# Antibody Fv design against acyl carrier protein

Target, acyl carrier protein: MLVLEQPAQSRALLDGRIKDRVLYVLKLFDKTDPEKLSVNSHFMKDLGLDSLDQVEMTMAMEDEFVFEIPDTDAEKLMCPQEIVDYMAEKKDVYE

Starting Fv, numbered sequentially along each chain: VH: QVQLQQPGAELVKPGASVKLSCKASGYDLSLAYINWVKQRPGQGLEWIGNIQERTNRLNYNEKFKRKATLTVDTSSSTAYMQLSSLTSDDSAVYYCVRMQRFRPHSFYWGQGTLVTVSA VL: DIVMTQAAPSVSVTPGESVSISCRSSKSVFRFGGVYFLYWFLQRPGQSPQLLIYRVSERASGVPDRFSGSGSGTAFTLRISRVEAEDVGVYYCLQEYRPPLTFGAGTKLELK

Here is the predicted structure of the unmutated complex.
């Protein structure tokens, strides 16, 4: 019998692991001030990133999670928490 | 300063394998990819594949999928490409290339390793 | 796979004049915000390739302003003004939008 985590607990653990990976990738992005980085920091308003940075960050996330993010979705992700939520939803579908 | 160091030449026999090295210095491993590129004498550039430094995610050109095997040893900051079942068609210069997407954007090329496959 | 086509295998130019080198992609190579994954390299005789232009039009560090890139959609151009002897070599375009990464076949620049 496969050992499966319960749905609610699995999502909390998955979200936590995804959050750590998202924040780690953003810390490697050298335009990001690590002292200003939090899950709710707005990429443009709080972190001063532009649309070029947003695309580069999207591609870094695609690499980290081995998953393509359509442009129509990617351009709407404005803070780390929104990336976390997006990846958690998509990881459930594929894993 | 990013530098990629490759051996200058390798002489190998048909049917053998060779493992080419690409030693990186001047940075810590990160989100970048180490790419490998083949150039036969007087010919253009062919992308073989790449490996991401952190995750070891692999992408291969289908043409080279059964010829090349890419790895990274993070403890020595060295990328490797093994070429198997060598034939004269494999005689070429092989470059390692570190692509850096985050600022500043750059492609850092090694000096290339000349592989000569000779009976 | 995305095919990169450099229609001219070579171009000849008189020193001091300008030249353009073309590259076409078989598919789009851009993401939202108008960000293109199109690069130009110069390989001088006996040397490794060097990056000239990234993202269609951005000059790499140390590249003279007489090199310029342009293009949109699937058609891209490298322009070299006031061509000098050190510009001799083979120019390659590359798409880095999606694996497999693909180079154009190259365009050799020769002086008349």
């Amino acid at each position: 019998m496969l050992v499966l985590e319960q749905p609610a607990q699995s999502r909390a653990l998955l979200d936590g692991r995804i959050k750590d990976r998202v924040l780690y990738v953003l810390k490697l992005f050298d335009k990001t001030d690590p002292e200003k980085l939090s899950v709710n920091s707005h990429f443009m308003k709080d972190l001063g990133l532009d649309s070029l940075d947003q695309v580069e960050m999207t591609m870094a996330m695609e690499d980290e999670f081995v998953f393509e993010i359509p442009d129509t979705d990617a351009e709407k992700l404005m803070c780390p928490q929104e990336i976390v939520d997006y990846m958690a939803e998509k990881k459930d579908v594929y894993e | 300063q990013v530098q990629l160091q490759q051996p200058g030449a390798e002489l190998v026999k048909p049917g053998a394998s060779v493992k080419l090295s690409c030693k990186a210095s001047g940075y810590d491993l990160s989100l970048a990819y180490i790419n490998w590129v083949k150039q036969r004498p007087g010919q253009g550039l062919e992308w073989i594949g790449n490996i991401q430094e952190r995750t070891n995610r692999l992408n291969y050109n289908e043409k080279f999928k059964r010829k090349a095997t890419l790895t990274v040893d993070t403890s020595s900051s060295t990328a490797y490409m093994q070429l198997s079942s060598l034939t004269s068609d494999d005689s070429a210069v092989y470059y390692c290339v570190r692509m850096q997407r985050f600022r500043p954007h750059s492609f850092y090329w090694g000096q290339g390793t000349l592989v000569t496959v000779s009976a | 796979d995305i095919v990169m086509t450099q229609a001219a295998p070579s171009v000849s130019v008189t020193p001091g004049e300008s030249v353009s080198i073309s590259c076409r992609s078989s598919k789009s190579v851009f993401r939202f915000g108008g960000v293109y994954f199109l690069y130009w390299f110069l390989q001088r005789p006996g040397q490794s390739p060097q990056l000239l232009i990234y993202r269609v039009s951005e000059r790499a560090s140390g590249v003279p302003d007489r090199f310029s890139g342009s293009g949109s959609g699937t058609a891209f151009t490298l322009r070299i003004s006031r061509v000098e002897a050190e510009d001799v070599g083979v120019y390659y375009c590359l798409q880095e939008y999606r694996p497999p990464l693909t180079f154009g076949a190259g365009t050799k620049l020769e002086l008349k």

All structures here are predicted, and changes in binding are a model's assessment of those structures rather than measurements.

## 1. VH F102D, VL F32R/V35I

The starting Fv is the first template. VH F102 packs against target F29, E56 and A60. VL F32 lies along target Q54, V55, D71, A74 and E75, and VL V35 touches target L52 and V55.

Predicted affinity decreases. The model cannot place the mutant reliably, so its contacts are unknown. An aspartate near target E56 may be repelled, but the mutations cannot be judged separately.

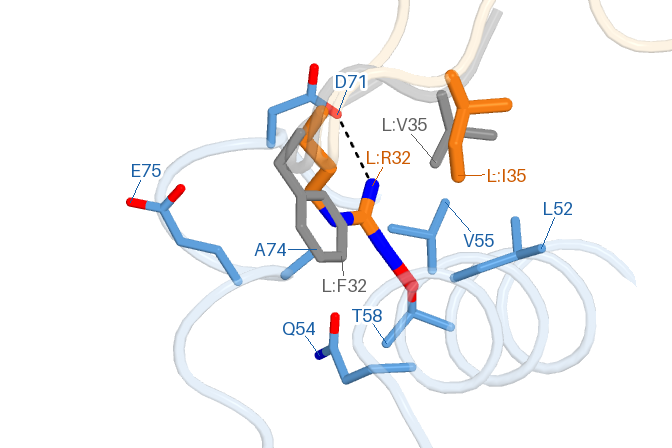
VL F32R/V35I near target L52, V55 and D71, with old side chains in gray, new ones in orange and target residues in blue. Dashes in these pictures mark polar contacts in a single prediction; a bond that most other predictions lack is treated as absent in the text.

## 2. VH R57Y, VL V35I

VH R57 forms a salt bridge with target D63 and rests on V66. VL V35 sits against target L52 and V55.

The mutant ranks higher and becomes the template. VH Y57 gives up the salt bridge but keeps target V66, while VL I35 also reaches target E56. VH Q52 gains a hydrogen bond to the target D63 backbone. Both new side chains plausibly suit their hydrophobic neighbors, and either could account for the gain.

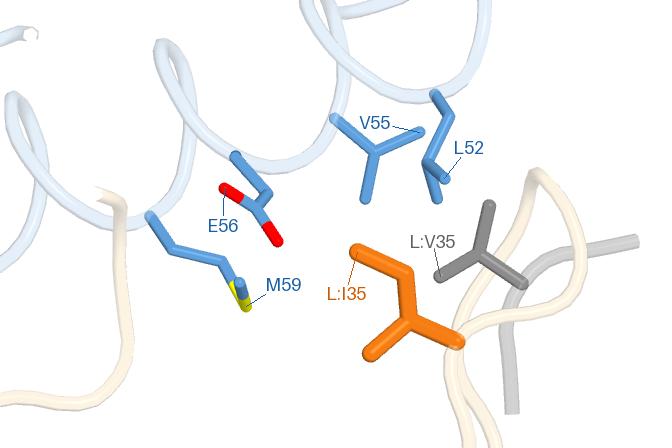
VL V35I beside target L52, V55, E56 and M59.

## 3. VH Y33N, VL F32Y/F37A

VH Y33 packs on and hydrogen-bonds to target D63. VL F32 contacts target V55, D71 and E75, and VL F37 touches target M59.

By the model, this mutant is far less likely to bind, and no dependable pose emerges. Shrinking the aromatics at VH 33 and VL 37 may remove support from the center of the interface.

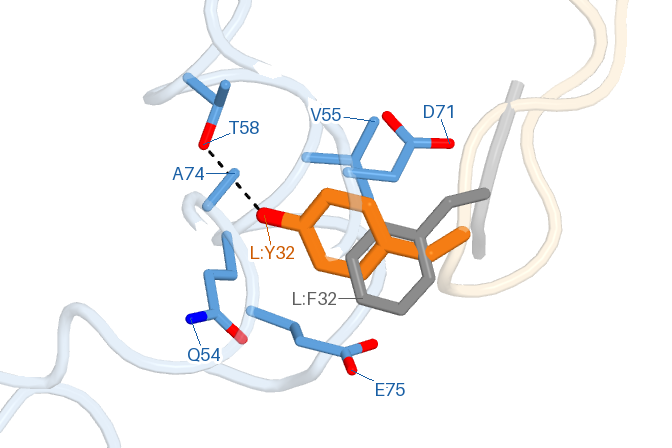
VL F32Y near target V55, D71 and E75.

## 4. VH S30T/Y33V/P104Q

VH S30 grazes target Y24, VH Y33 bonds to target D63, and VH P104 rests on target D30.

Predicted affinity decreases sharply. VH T30 gains a hydrogen bond to target Y24, but V33 and Q104 make no lasting contact. Losing the tyrosine's hold on target D63 is a likely cost, though the proline may also have shaped CDR-H3.

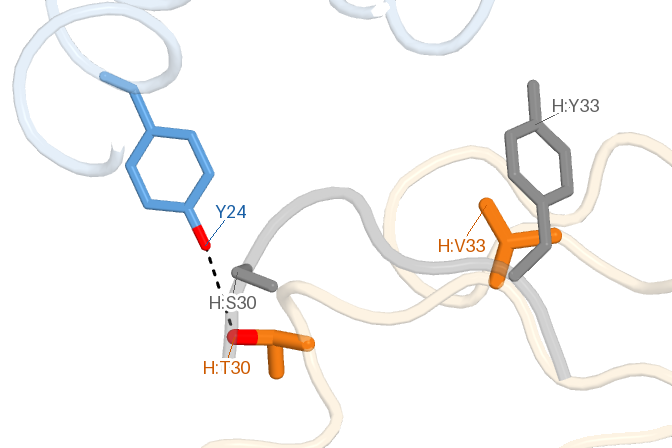
VH S30T/Y33V with target Y24, the old binder overlaid on the new pose.

## 5. VH Y57K/P104E, VL F32L

VH Y57 covers target V66, VH P104 touches target D30, and VL F32 meets target V55, D71 and E75.

The combination is computed to be strongly unfavorable, and its placement is uncertain. One possible problem is a glutamate introduced next to acidic target D30.

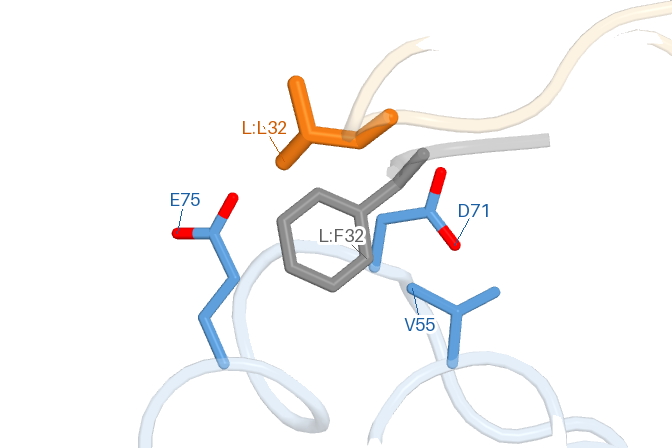
VL F32L near target V55, D71 and E75.

## 6. VH S30A/Y57R, VL R31S

VH S30 is at the fringe of target Y24, and VH Y57 packs on target V66. VL R31 forms salt bridges with target E62 and D71 and hydrogen-bonds to the I69 backbone.

This mutant ranks far lower. VH A30 touches target L28 and VH R57 recovers its salt bridge to target D63, but VL S31 only packs on target V55. Serine is too short and uncharged to link the acidic residues, which probably contributes to the drop.

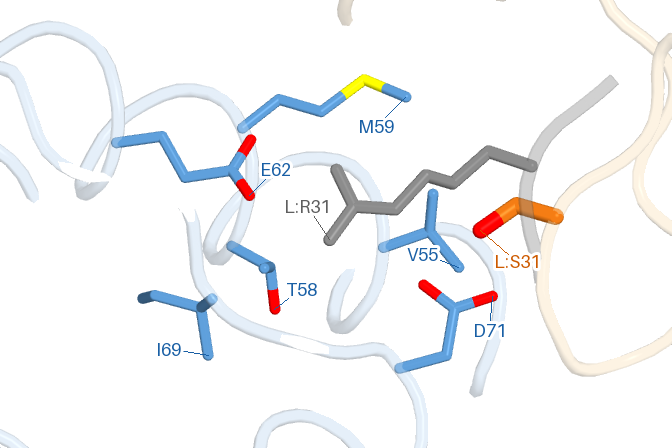
VL R31S among target V55, E62, I69 and D71.

## 7. VH R54L, VL I35N

VH R54 packs on target Y24 and forms a salt bridge with E64, although it lies near the like-charged target R21. VL I35 contacts target L52, V55 and E56.

Predicted affinity decreases, and the pose shifts. VH L54 only brushes target Y24 and L28, and VL N35 retains target L52 and V55. Losing a polar partner for target E64 and putting an amide on a hydrophobic patch may both hurt.

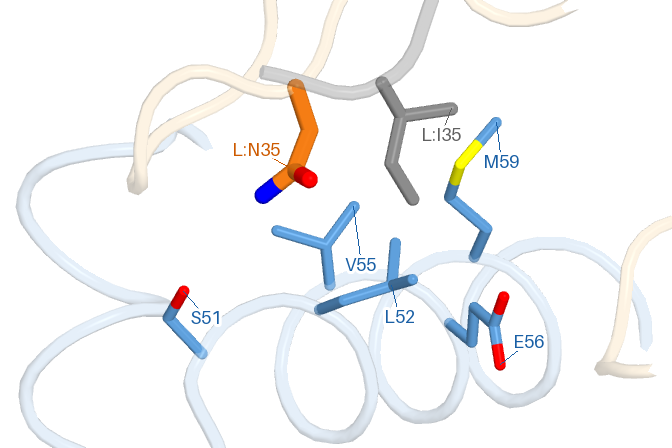
VL I35N beside target L52, V55 and E56.

## 8. VH Q52Y/M99G/F102A

VH Q52 hydrogen-bonds to the target D63 backbone, VH M99 has no stable target contact, and VH F102 packs on target L28, F29, E56 and A60.

Predicted affinity increases, and all three mutations enter the template. VH Y52 lies against target D63 and E64, G99 stays out of contact, and A102 touches only target E56. The new tyrosine packing may help, or the smaller residues may let CDR-H3 settle better. The large ring at VH 102 appears dispensable in this combination.

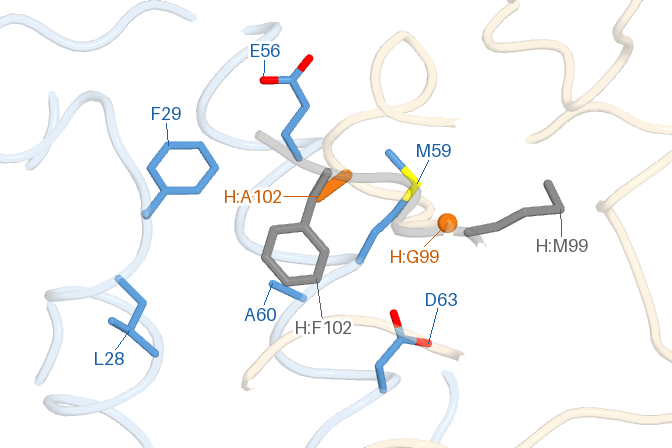
VH M99G/F102A with target L28, F29, E56 and A60.

## 9. VH Y57R, VL F32R/Y36E

VH Y57 rests on target V66. VL F32 packs on target V55, T58 and D71, and its backbone bonds to D71. VL Y36 makes no persistent contact.

The model finds binding much less likely. VH R57 keeps target V66 and bonds to the D63 backbone, VL R32 bonds to target T58, and VL E36 remains out of contact. However, VH R101 loses target M59 and E62. That disruption, or the added acid facing an acidic target, may outweigh the new bonds.

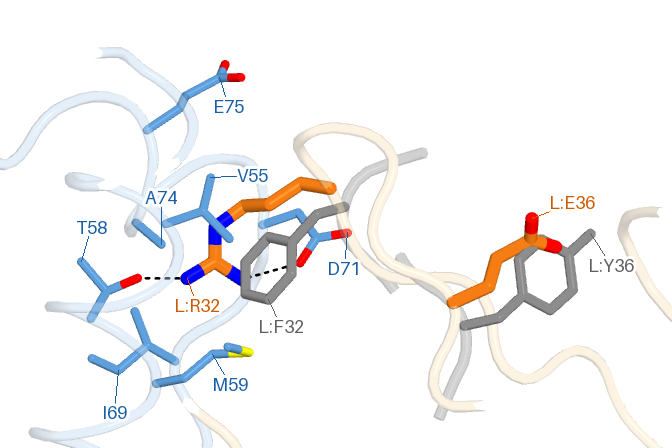
VL F32R/Y36E with target V55, T58, D71 and A74.

## 10. VH R54H, VL F32K

VH R54 contacts target Y24 and pairs with E64, close to R21. VL F32 spans target V55, T58 and D71.

The pair is computed to be unfavorable, and the template stands. VH H54 keeps the packing but trades the salt bridge for a hydrogen bond to target E64. VL K32 touches only target D71. The reduced contact at either site could explain the decline.

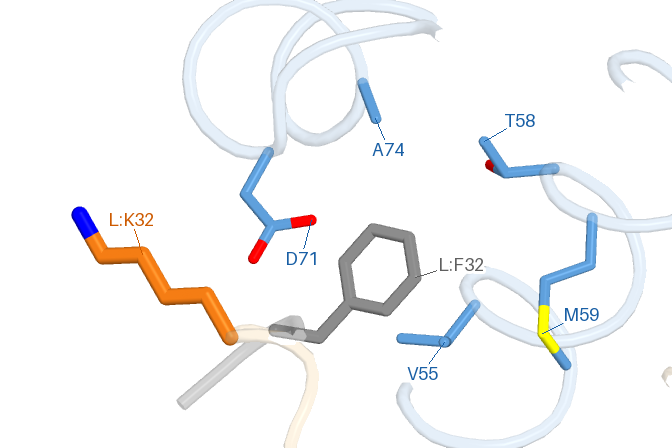
VL F32K near target V55, T58 and D71.

## 11. VH D28I, VL F32Y/F37Y

VH D28 has no regular target contact. VL F32 packs on target V55, T58 and D71, and VL F37 on target M59.

The mutant ranks lower. VL Y32 adds hydrogen bonds to target Q54 and T58 and broader packing, VL Y37 keeps target M59, and VH I28 stays clear. VH R101 loses its bond to the target M59 backbone, but overall the contacts do not explain the result.

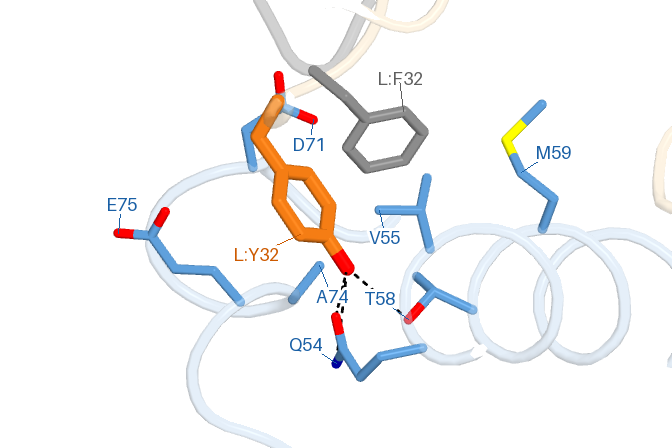
VL F32Y with target Q54, T58, D71 and E75.

## 12. VH A32R, VL F32K

VH A32 does not consistently touch the target, while VL F32 contacts target V55, T58 and D71.

Predicted affinity falls steeply. VH R32 finds no partner, VL K32 keeps only target D71, and VH R101 again loses its backbone bond to target M59. Mutant 10 shares VL F32K and falls less, which suggests that the bulky arginine disturbs the neighboring loops.

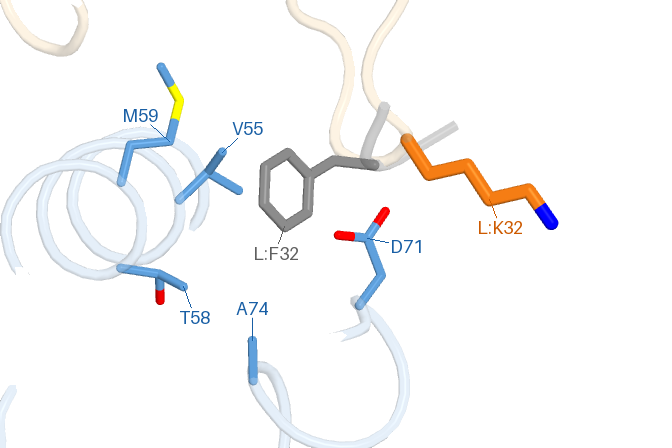
VL F32K beside target V55, T58 and D71.

## 13. VH R101M, VL R98K

VH R101 forms salt bridges with target E62 and D63, packs on M59 and bonds to its backbone. VL R98 pairs with target E68.

These mutations are computed to be highly unfavorable. The Fv adopts a different pose in which neither new residue holds a contact. Methionine cannot replace the charge of VH R101, a likely anchor, although the shorter lysine at VL 98 may contribute.

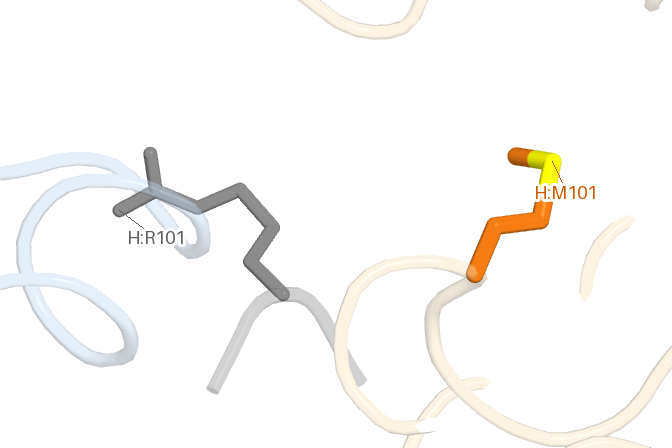
VH R101M, with the old binder overlaid on the new pose and no target residue near enough to draw.

## 14. VH S30L/R54H, VL F32K

VH S30 skims target Y24 and L28, VH R54 engages target Y24 and E64, and VL F32 lies on target V55, T58 and D71.

This mutant is more likely to bind, by the model, and becomes the template. VH H54 and VL K32 make the same contacts as in mutant 10, which differs only in lacking VH S30L, so the leucine is responsible for the turnaround. Its backbone hydrogen-bonds to target Y24, while VH L29 gains target Y24 and K27 and VH L31 gains Y24. The leucine probably acts by seating CDR-H1 against this helix.

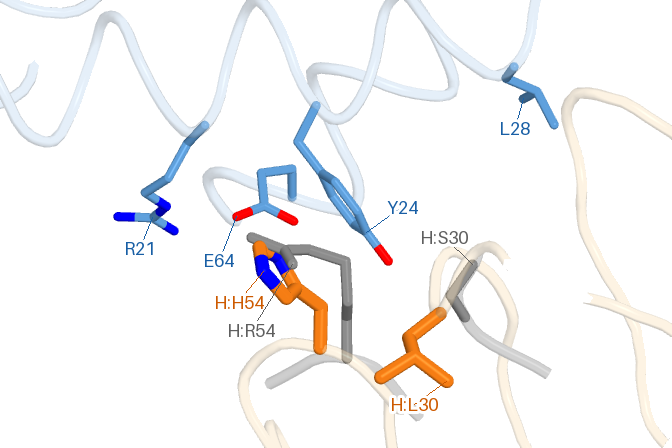
VH S30L/R54H with target R21, Y24, L28 and E64.

## 15. VH T55K, VL R31M/G33N

VH T55 lightly touches target R21 and E64, and VL G33 grazes target V55. VL R31 contacts target M59, E62, I69 and D71.

The mutant ranks much lower and has no reliable pose. As in mutant 6, removing the charge at VL 31 is a plausible cause, and VH K55 could also be repelled by target R21.

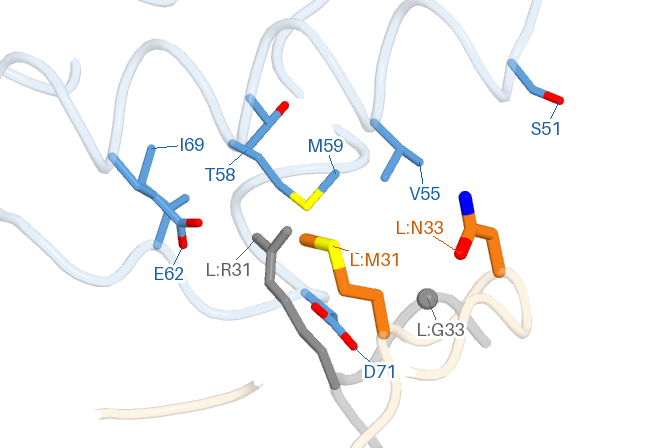
VL R31M/G33N near target V55, E62, I69 and D71.

## 16. VH D28E/L30I/T55P

VH D28 brushes target Y24, the VH L30 backbone bonds to that same tyrosine, and VH T55 skims target R21 and E64.

Predicted affinity decreases greatly, with no trustworthy placement. A beta-branched isoleucine or a rigid proline might distort the loops, but there are no contacts to confirm this.

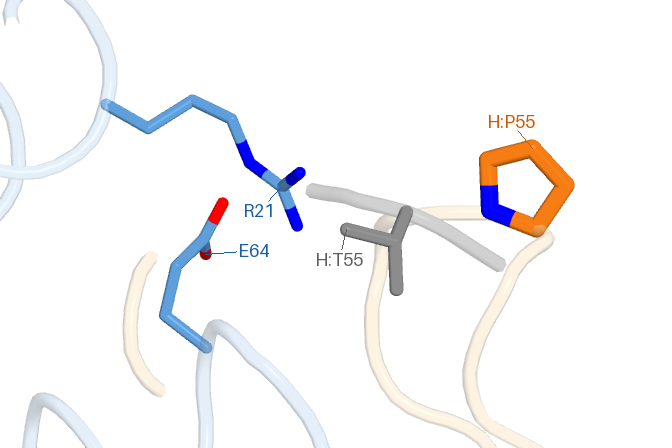
VH T55P near target R21 and E64.

## The best design and what the target favors

Mutant 14 is the best overall. It carries VH S30L/Q52Y/R54H/R57Y/M99G/F102A and VL F32K/V35I, has a confidently predicted interface, and ranks far above the start.

Final sequence: VH: QVQLQQPGAELVKPGASVKLSCKASGYDLLLAYINWVKQRPGQGLEWIGNIYEHTNYLNYNEKFKRKATLTVDTSSSTAYMQLSSLTSDDSAVYYCVRGQRARPHSFYWGQGTLVTVSA VL: DIVMTQAAPSVSVTPGESVSISCRSSKSVFRKGGIYFLYWFLQRPGQSPQLLIYRVSERASGVPDRFSGSGSGTAFTLRISRVEAEDVGVYYCLQEYRPPLTFGAGTKLELK

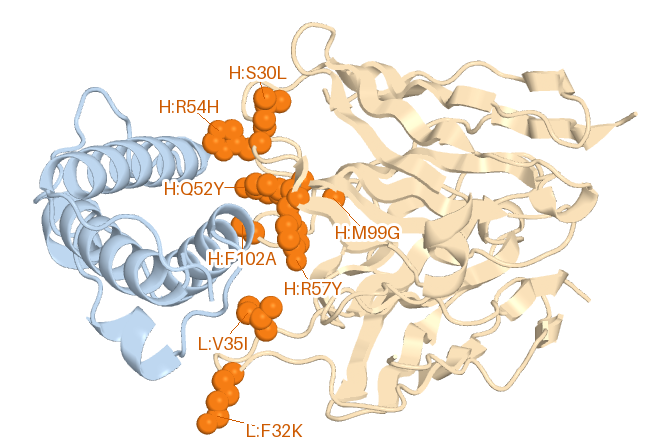
The final complex, with the target in pale blue, the binder in pale orange and side chains that differ from the start as orange spheres.

The predictions favor arginines that reach the target's acidic residues: VH R101 at E62 and D63, VL R31 at E62 and D71, and VL R98 at E68. Around them, they favor tyrosines at VH 33, 52 and 57 against target D63, E64 and V66, and a hydrogen-bond donor at VH 54 for E64. Hydrophobic side chains suit the remaining patches, with VL I35 on target L52 and V55, VL F37 on target M59, and leucines at VH 29 to 31 around target Y24. VH S30L is the only mutation whose predicted benefit is isolated.

The predictions disfavor mutants that remove those arginines, shrink VH Y33 or place new acids near the target's own, although each of these changes comes with others. Extra positive charge is not enough, as arginine at VH 32 or 57 appears only in much lower-ranked mutants. Nor do extra contacts at VL 32 ensure a gain, so keeping VH R101 engaged appears to be the better priority.